Mutating a nanobody against ApaG

The target was Protein ApaG from Bradyrhizobium sp.

Target sequence: MYRAVTRHIEVTVEPNFLPEKSSVADGRWFWSYTVVITNSGAETVQLRSRHWVITDGAGRQQEVRGEGVVGEQPVLAPGERFEYTSGVPLSTASGFMSGSYQMESASGEQFDIVVPAFSLDSPDGKRVLN

Starting nanobody, numbered sequentially along the chain: QVQLVESGGGLVQAGDSLRVSCAGSGFTFSTYALGWFRQAPGKEREFVASILPSGRTYYADSVRGRFTISRDNAESMMYLQMNSLKPEDTAVYYCAADKAGIINPDHREYIDYWGQGTQVTVSS

This is the structural model for those sequences.
Amino acid sequence: MYRAVTRHIEVTVEPNFLPEKSSVADGRWFWSYTVVITNSGAETVQLRSRHWVITDGAGRQQEVRGEGVVGEQPVLAPGERFEYTSGVPLSTASGFMSGSYQMESASGEQFDIVVPAFSLDSPDGKRVLN
Amino acid sequence: QVQLVESGGGLVQAGDSLRVSCAGSGFTFSTYALGWFRQAPGKEREFVASILPSGRTYYADSVRGRFTISRDNAESMMYLQMNSLKPEDTAVYYCAADKAGIINPDHREYIDYWGQGTQVTVSS
Repeated sequence: MYRAVTRHIEVTVEPNFLPEKSSVADGRWFWSYTVVITNSGAETVQLRSRHWVITDGAGRQQEVRGEGVVGEQPVLAPGERFEYTSGVPLSTASGFMSGSYQMESASGEQFDIVVPAFSLDSPDGKRVLN
Repeated sequence: QVQLVESGGGLVQAGDSLRVSCAGSGFTFSTYALGWFRQAPGKEREFVASILPSGRTYYADSVRGRFTISRDNAESMMYLQMNSLKPEDTAVYYCAADKAGIINPDHREYIDYWGQGTQVTVSS
């Protein structure tokens, strides 16, 4: 479980390797990741956009920017939370992701919250090679 | 063999309702994430709605409050009830299924299975 807090908004991430969507022969490794965003602050906020930085085991970087998450721009009143699960492929057996969400307060202020950097680990990435 | 077959499309007038259906076969329906996507002429395929094995639903902002996704695991059917239809809803509607229980609109290329689509046309 990976965790970060920005302006009383907590982001947790739990990645899981998916062998059923992966193929070593095809050079394809998949993970799910479950994100929980909890607003412990006093203001209602809305998630407007996301920014991901995905780094594979060879150090190659991919950036993803887009509106919302899973097709939604959730609104979080004080004490509310939003949970979603998404997936990420790599062409290497390990890597990591990091990122941010752009939030908007009820007053129209825009600010970023941190998504904690999290590892994408698989059994193949931990194997001792000769 | 996994198959997804959409039905129920047609021509309707703005303000009407329509229900499209997706029949699944060849897999354990209850464990898959399911979704609806649509593609209008000259546009990219876009996310409409999804429903996870848990029953959790997600909707694109453009359809929220008008469209309702549902699933019937016993009959291996997924539905999209479309109310208050607008000309902008005109598209081919595709069902999608994912064995890992994930529908990620940003990575449609990794969704496991797609139907052939059903045409919905909304006239003004």

All structures and effects on binding described here were computed, and none was measured.

The first round combined Arg56→Glu and Tyr59→Phe in CDR2 with Ile103→Leu in CDR3, and predicted affinity was essentially unchanged. Position 56 gave up its salt bridge to the target's Glu72, while the backbone of Phe59 gained a hydrogen bond to that glutamate. Ile103 had only grazed the target's Val70, and leucine found no lasting partner. Losses and gains may have cancelled, and the starting design remained the incumbent.

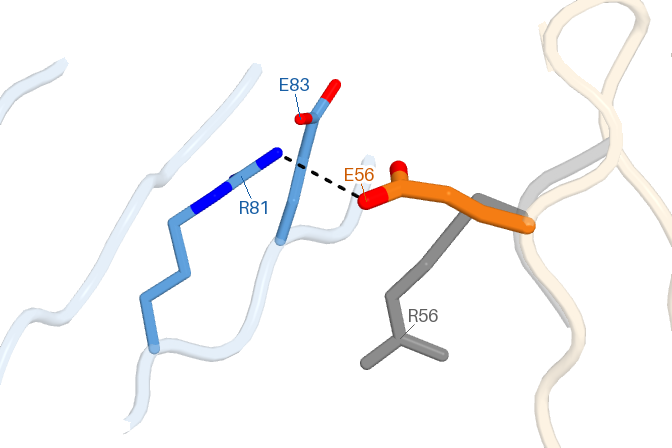
Arg56→Glu near target Arg81 and Glu83, with the old binder overlaid on the new pose, the old side chain gray, the new one orange and target residues blue. Dashes in these pictures mark polar contacts in a single prediction; the text follows the consensus of the predictions, so the two can differ.

Round two tested Asn104→Ser in CDR3, which was computed to be strongly favorable. Asparagine had hydrogen-bonded to the target's Ser86 and the backbone of Gly87, whereas serine rested against target Val70. The binder's His107 now packed on Gly87 and bonded to its backbone, and the binder's Ile102 reached target Phe30. The shorter side chain probably let its neighbors settle against the target's strands, which would outweigh its own lost bonds. This variant became the incumbent.

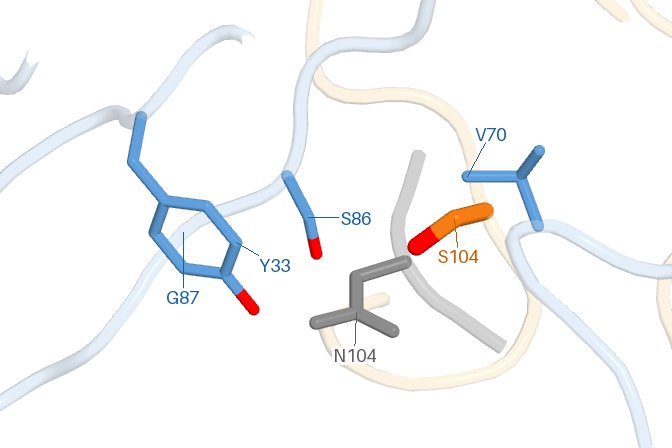
Asn104→Ser with target Tyr33, Val70, Ser86 and Gly87.

Tyr110→Arg, further along CDR3, came next and was expected to hurt badly. Tyrosine had lain against the target's Arg28, Phe30 and Pro89, with its backbone hydrogen-bonded to target Lys21. With arginine, no reliable complex was predicted. A flexible cation is probably a poor substitute for a ring on this patch, especially with positive target residues close by. Tyr110 stayed.

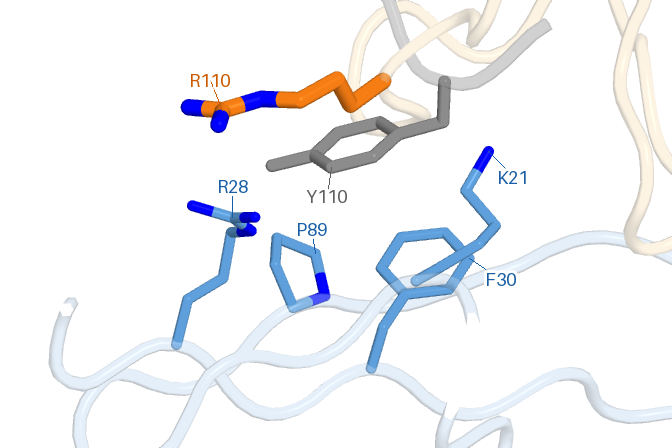
Tyr110→Arg with target Lys21, Arg28, Phe30 and Pro89.

In round four, His107→Tyr in CDR3 gave a lower predicted affinity. Histidine had touched the target's Gly87 and Pro89 and hydrogen-bonded to the Gly87 backbone. Tyrosine packed on target Val88 and Pro89 without that bond. Ile102 and Ser104 of the binder also lost the contacts gained in round two, suggesting that the larger ring displaced the loop. Histidine was retained.

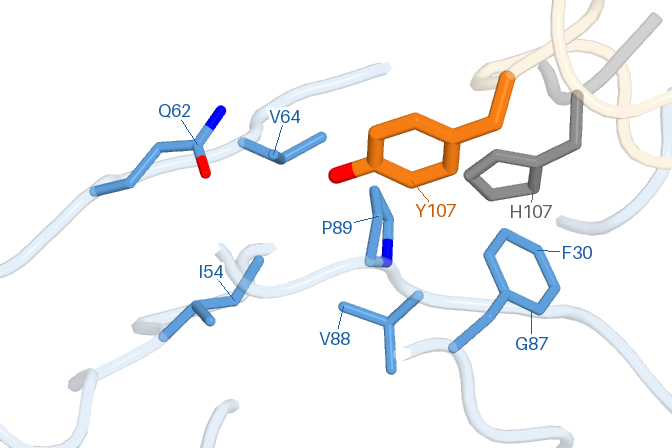
His107→Tyr with target residues including Phe30, Gly87, Val88 and Pro89.

The CDR3 mutation Ala100→Ser was far inferior by the score. Alanine had only brushed the target's Leu18, Glu20, Lys21 and Thr85, while serine packed on Lys21. New hydrogen bonds appeared elsewhere, but the binder's Ile102, Ser104 and His107 lost their packing on target Phe30, Val70 and Gly87, respectively. The hydroxyl may have shifted the loop, although this exchange of contacts does not readily explain so large a drop. The incumbent stood.

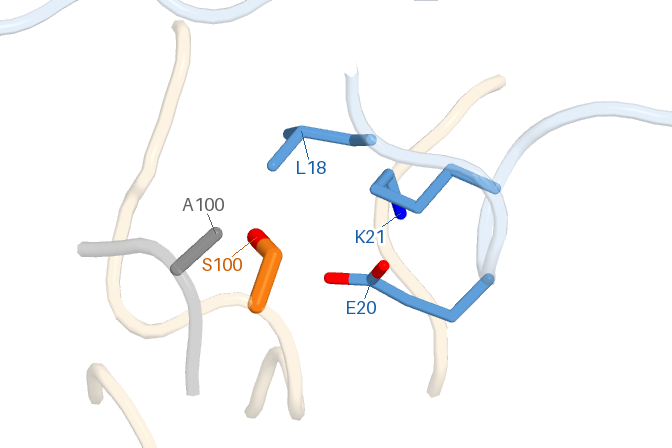
Ala100→Ser with target Leu18, Glu20 and Lys21.

Round six brought Asp98→Asn in CDR3, a mutation predicted to be very harmful. Aspartate had formed a salt bridge with the target's Lys21, and without it the nanobody could not be placed with confidence. Asparagine has nearly the same shape but no charge, so the negative charge was most likely what mattered. Asp98 was kept.

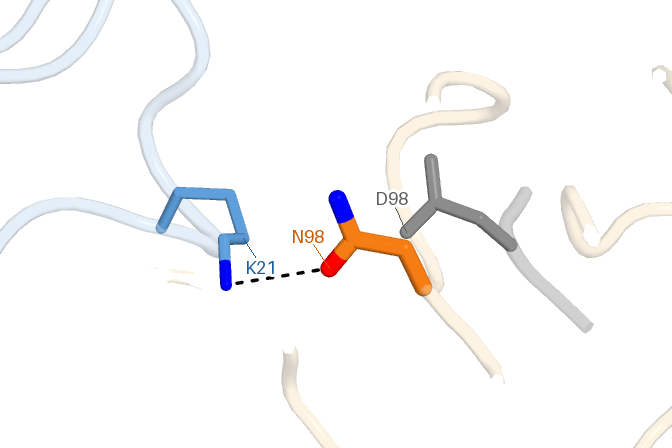
Asp98→Asn with target Lys21.

With Ile102→Phe in CDR3, predicted affinity was higher. Isoleucine had packed on the target's Phe30, Ser32 and Ser86. Phenylalanine left Phe30 but spread across Leu18, Ser32, Thr85, Ser86 and Gly87. Small side chains leave a strand surface open, which plausibly suits a broad, flat ring. The binder's Ser104 traded its Val70 contact for a hydrogen bond to Ser86, and its framework Asp61 gained hydrogen bonds to target Gly71 and Gln73. The variant took over as incumbent.

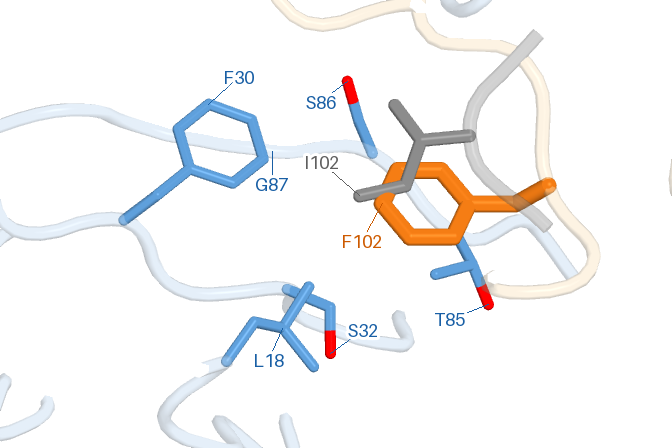
Ile102→Phe with target Leu18, Phe30, Ser32, Thr85, Ser86 and Gly87.

Round eight tried Asp106→Glu in CDR3, which was predicted to be harmless but no real help. Both acids formed a salt bridge with the target's Arg50. The longer glutamate also packed against that arginine and hydrogen-bonded to target Ser86, yet these additions brought no clear gain. The site appeared to accept either length of acid, and the incumbent was unchanged.

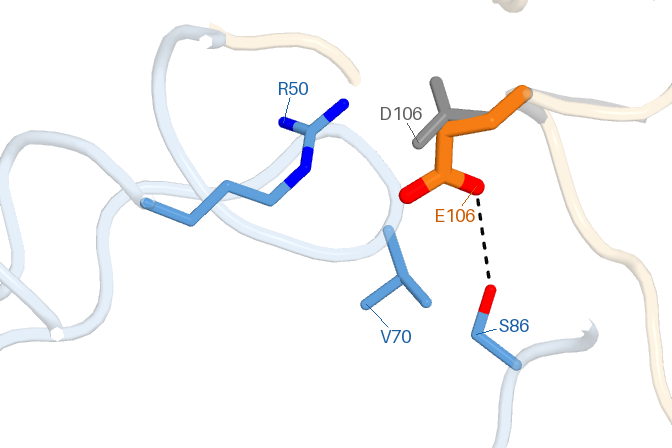
Asp106→Glu with target Arg50, Val70 and Ser86.

Round nine joined Tyr59→Ile in CDR2 with Pro105→Val and Asp106→Glu in CDR3, and the combination was superior by the score. Position 59 kept a backbone hydrogen bond to the target's Glu72, valine packed on target Val70 as proline had, and Glu106 paired with and lay against target Arg50. The binder's Ser104 lost its bond to Ser86. Such similar contacts leave the gain unexplained. Asp106→Glu had been neutral alone, which hints at the other mutations or a joint effect, but neither was isolated. All three entered the incumbent.

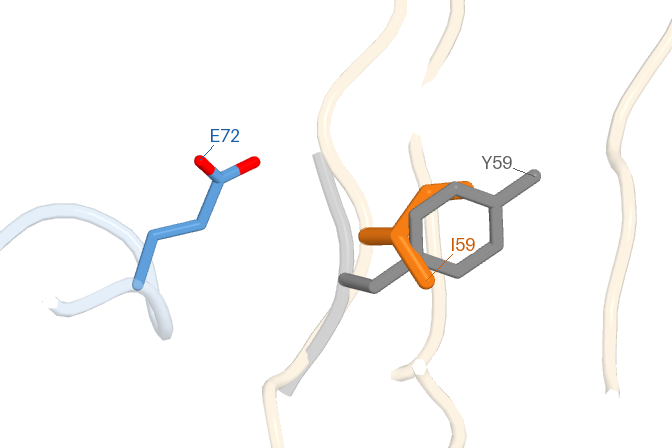
Tyr59→Ile with target Glu72.

Tyr58→Arg in CDR2 followed and was computed to be strongly unfavorable. Tyrosine had packed on the target's Val70, Glu72, Phe82 and Tyr84 and hydrogen-bonded to the backbone of Glu83. Arginine kept that bond and the Phe82 contact and formed a salt bridge with Glu72, but lost Val70 and Tyr84. Meanwhile the binder's Ile59 lost its bond to Glu72, and its framework Arg64 stopped packing there. The new charge pair apparently could not replace a ring on this largely hydrophobic patch, and Tyr58 stayed.

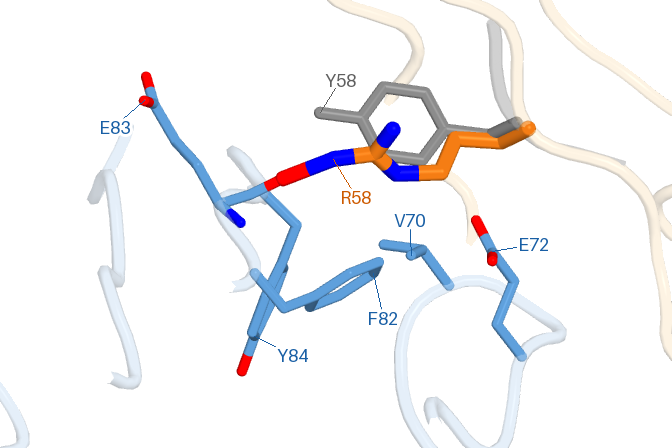
Tyr58→Arg with target Val70, Glu72, Phe82, Glu83 and Tyr84.

Round eleven made the reversion Phe102→Ile in CDR3, and predicted affinity was much lower. Of the target surface that the ring had covered, from Leu18 and Ser32 to the stretch between Thr85 and Gly87, isoleucine held only Thr85. It did not recover its earlier contacts either, so the loop carrying Val105 and Glu106 may have depended more heavily on the ring. Phenylalanine remained.

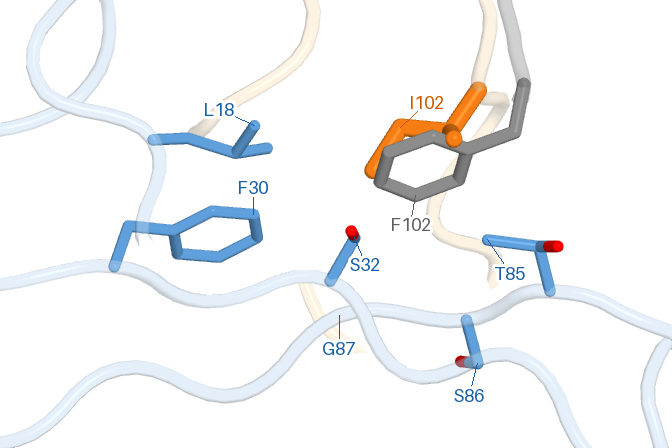
Phe102→Ile with target Leu18, Phe30, Ser32, Thr85, Ser86 and Gly87.

In round twelve, Tyr58→Gly in CDR2 was expected to hurt. With no side chain, the position barely reached the target's Val70 and Glu72 and lost Phe82, Glu83 and Tyr84 entirely. The binder's Ile59 and Arg64 suffered the same losses at Glu72 as in round ten, suggesting that the tyrosine also steadied its neighbors. The penalty was milder than with arginine, perhaps because a gap cost less than a bulky, misplaced charge. The incumbent held.

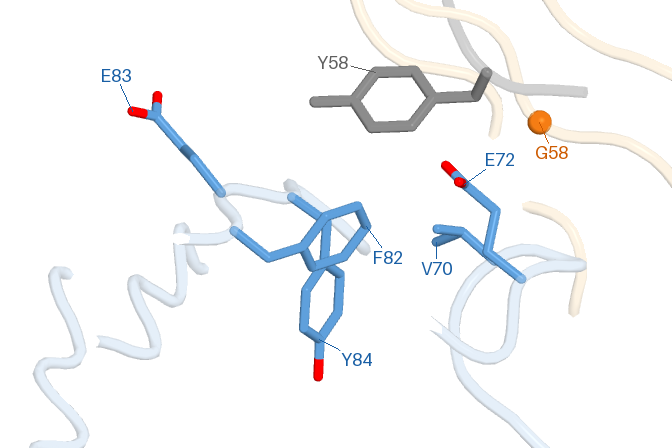
Tyr58→Gly with target Val70, Glu72, Phe82, Glu83 and Tyr84.

Tyr110→Phe in CDR3 was computed to be about neutral. Phenylalanine preserved the backbone hydrogen bond to the target's Lys21 and the packing on Phe30 and Pro89, and it also touched Arg28. Read alongside the arginine variant, this suggested that the aromatic ring did the work and the hydroxyl was dispensable. With nothing gained, the incumbent kept tyrosine.

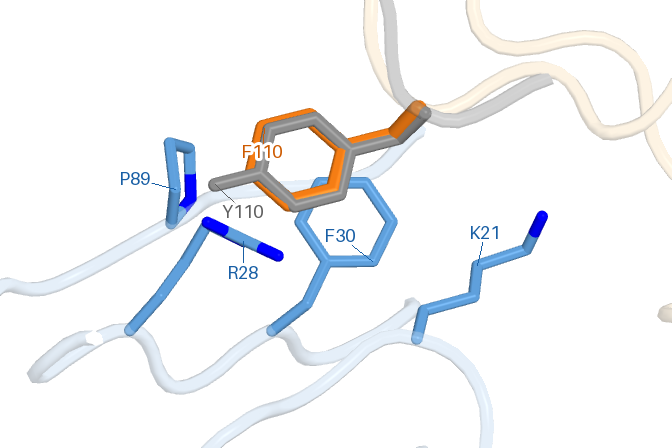
Tyr110→Phe with target Lys21, Arg28, Phe30 and Pro89.

Round fourteen grouped Phe102→Ile, Glu106→Leu and Arg108→Pro, all in CDR3, and the set was predicted to be very harmful. Isoleucine kept the target's Ser32, Thr85 and Ser86 but missed Leu18 and Gly87. Leucine packed on target Arg50 and Val64 but could not form a salt bridge. Position 108 had no stable contact before or after. Since Phe102→Ile alone had caused a large drop, the cost of the other mutations could not be judged. None was adopted.

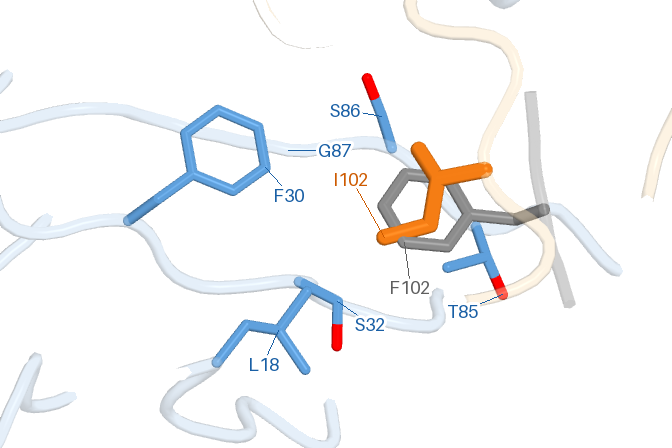
Phe102→Ile with target Leu18, Phe30, Ser32, Thr85, Ser86 and Gly87.

Next came Arg56→Lys and Tyr58→Arg in CDR2 with Ala100→His in CDR3, a variant far inferior by the score. Lys56 formed a salt bridge with the target's Glu72, where Arg56 had by then only skimmed Phe82 and Glu83. His100 packed on target Leu18, Glu20 and Lys21 and hydrogen-bonded to Glu20, going well beyond alanine's light touch. Arg58, however, engaged only target Val70, and the binder's Ile59, Asp61 and Arg64 lost contacts at Gly71 and Glu72. As round ten showed, Tyr58→Arg could have sufficed for the decline. The incumbent was retained.

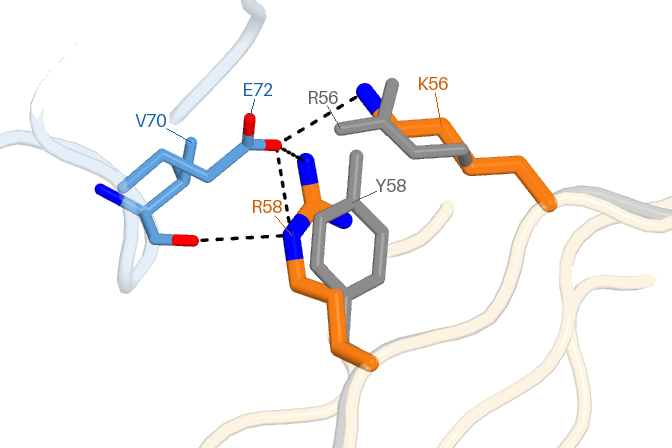
Tyr58→Arg and Arg56→Lys with target Val70 and Glu72, the old binder overlaid on the new pose.

Round sixteen combined Ile59→Tyr in CDR2 with Phe102→Ile and Val105→Glu in CDR3, and predicted affinity fell sharply. Position 59 lost its backbone bond to the target's Glu72, and isoleucine covered target Phe30, Ser32 and Ser86 in place of the ring's wider footprint. Glu105 made no stable contact where valine had met target Val70, as might be expected of a charge facing a hydrophobic side chain. The presence of Phe102→Ile again obscured the other effects, and the set was discarded.

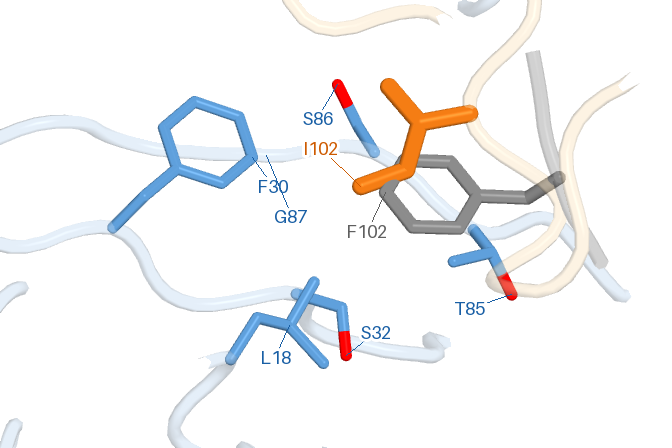
Phe102→Ile with target Leu18, Phe30, Ser32, Thr85, Ser86 and Gly87.

Phe102→His in CDR3 was computed to be highly unfavorable. Phenylalanine had spanned the target's Leu18, Ser32 and Thr85 through Gly87, but the histidine variant yielded no dependable pose. Histidine is also flat, though smaller and more polar. Together with the isoleucine results, this suggested that the site needed both breadth and hydrophobicity. The incumbent kept Phe102.

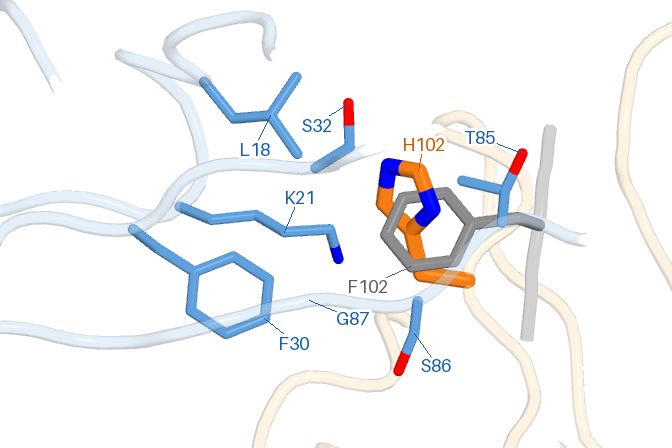
Phe102→His with target residues including Leu18, Ser32, Thr85, Ser86 and Gly87, the variant overlaid on the earlier design's pose.

The best design overall was the incumbent from round nine, carrying Tyr59→Ile, Ile102→Phe, Asn104→Ser, Pro105→Val and Asp106→Glu. It was far superior to the starting nanobody by the score, and its interface was predicted with confidence.

Final sequence: QVQLVESGGGLVQAGDSLRVSCAGSGFTFSTYALGWFRQAPGKEREFVASILPSGRTYIADSVRGRFTISRDNAESMMYLQMNSLKPEDTAVYYCAADKAGFISVEHREYIDYWGQGTQVTVSS

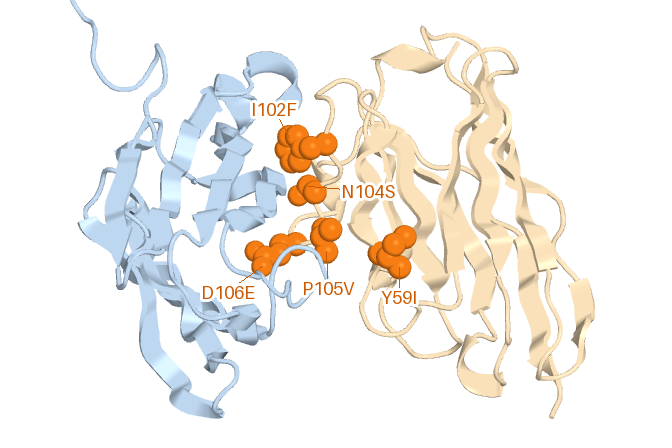
The final complex, with the target pale blue, the binder pale orange and the side chains that differ from the start as orange spheres.

Against ApaG, the predictions favor a binder built around aromatic rings. Tyr58 covers the target's Val70, Phe82 and Tyr84, and Phe102 covers target Leu18, Ser32 and Thr85 through Gly87. Either tyrosine or phenylalanine at binder position 110 suits target Phe30 and Pro89. Acids face the target's positive charges: Asp98, joined by Asp112, pairs with Lys21, and aspartate or glutamate at 106 pairs with Arg50. Within CDR3, the predictions prefer serine to asparagine at 104, alanine to serine at 100 and histidine to tyrosine at 107. Ile59 and Val105 belong to the best combination, though their separate worth is unknown.

The predictions disfavor arginine at binder positions 58 and 110, glycine at 58, a smaller or more polar residue at 102, and loss of the charge at 98. An added salt bridge or hydrogen bond is not expected to help when it comes at the expense of the packing around it.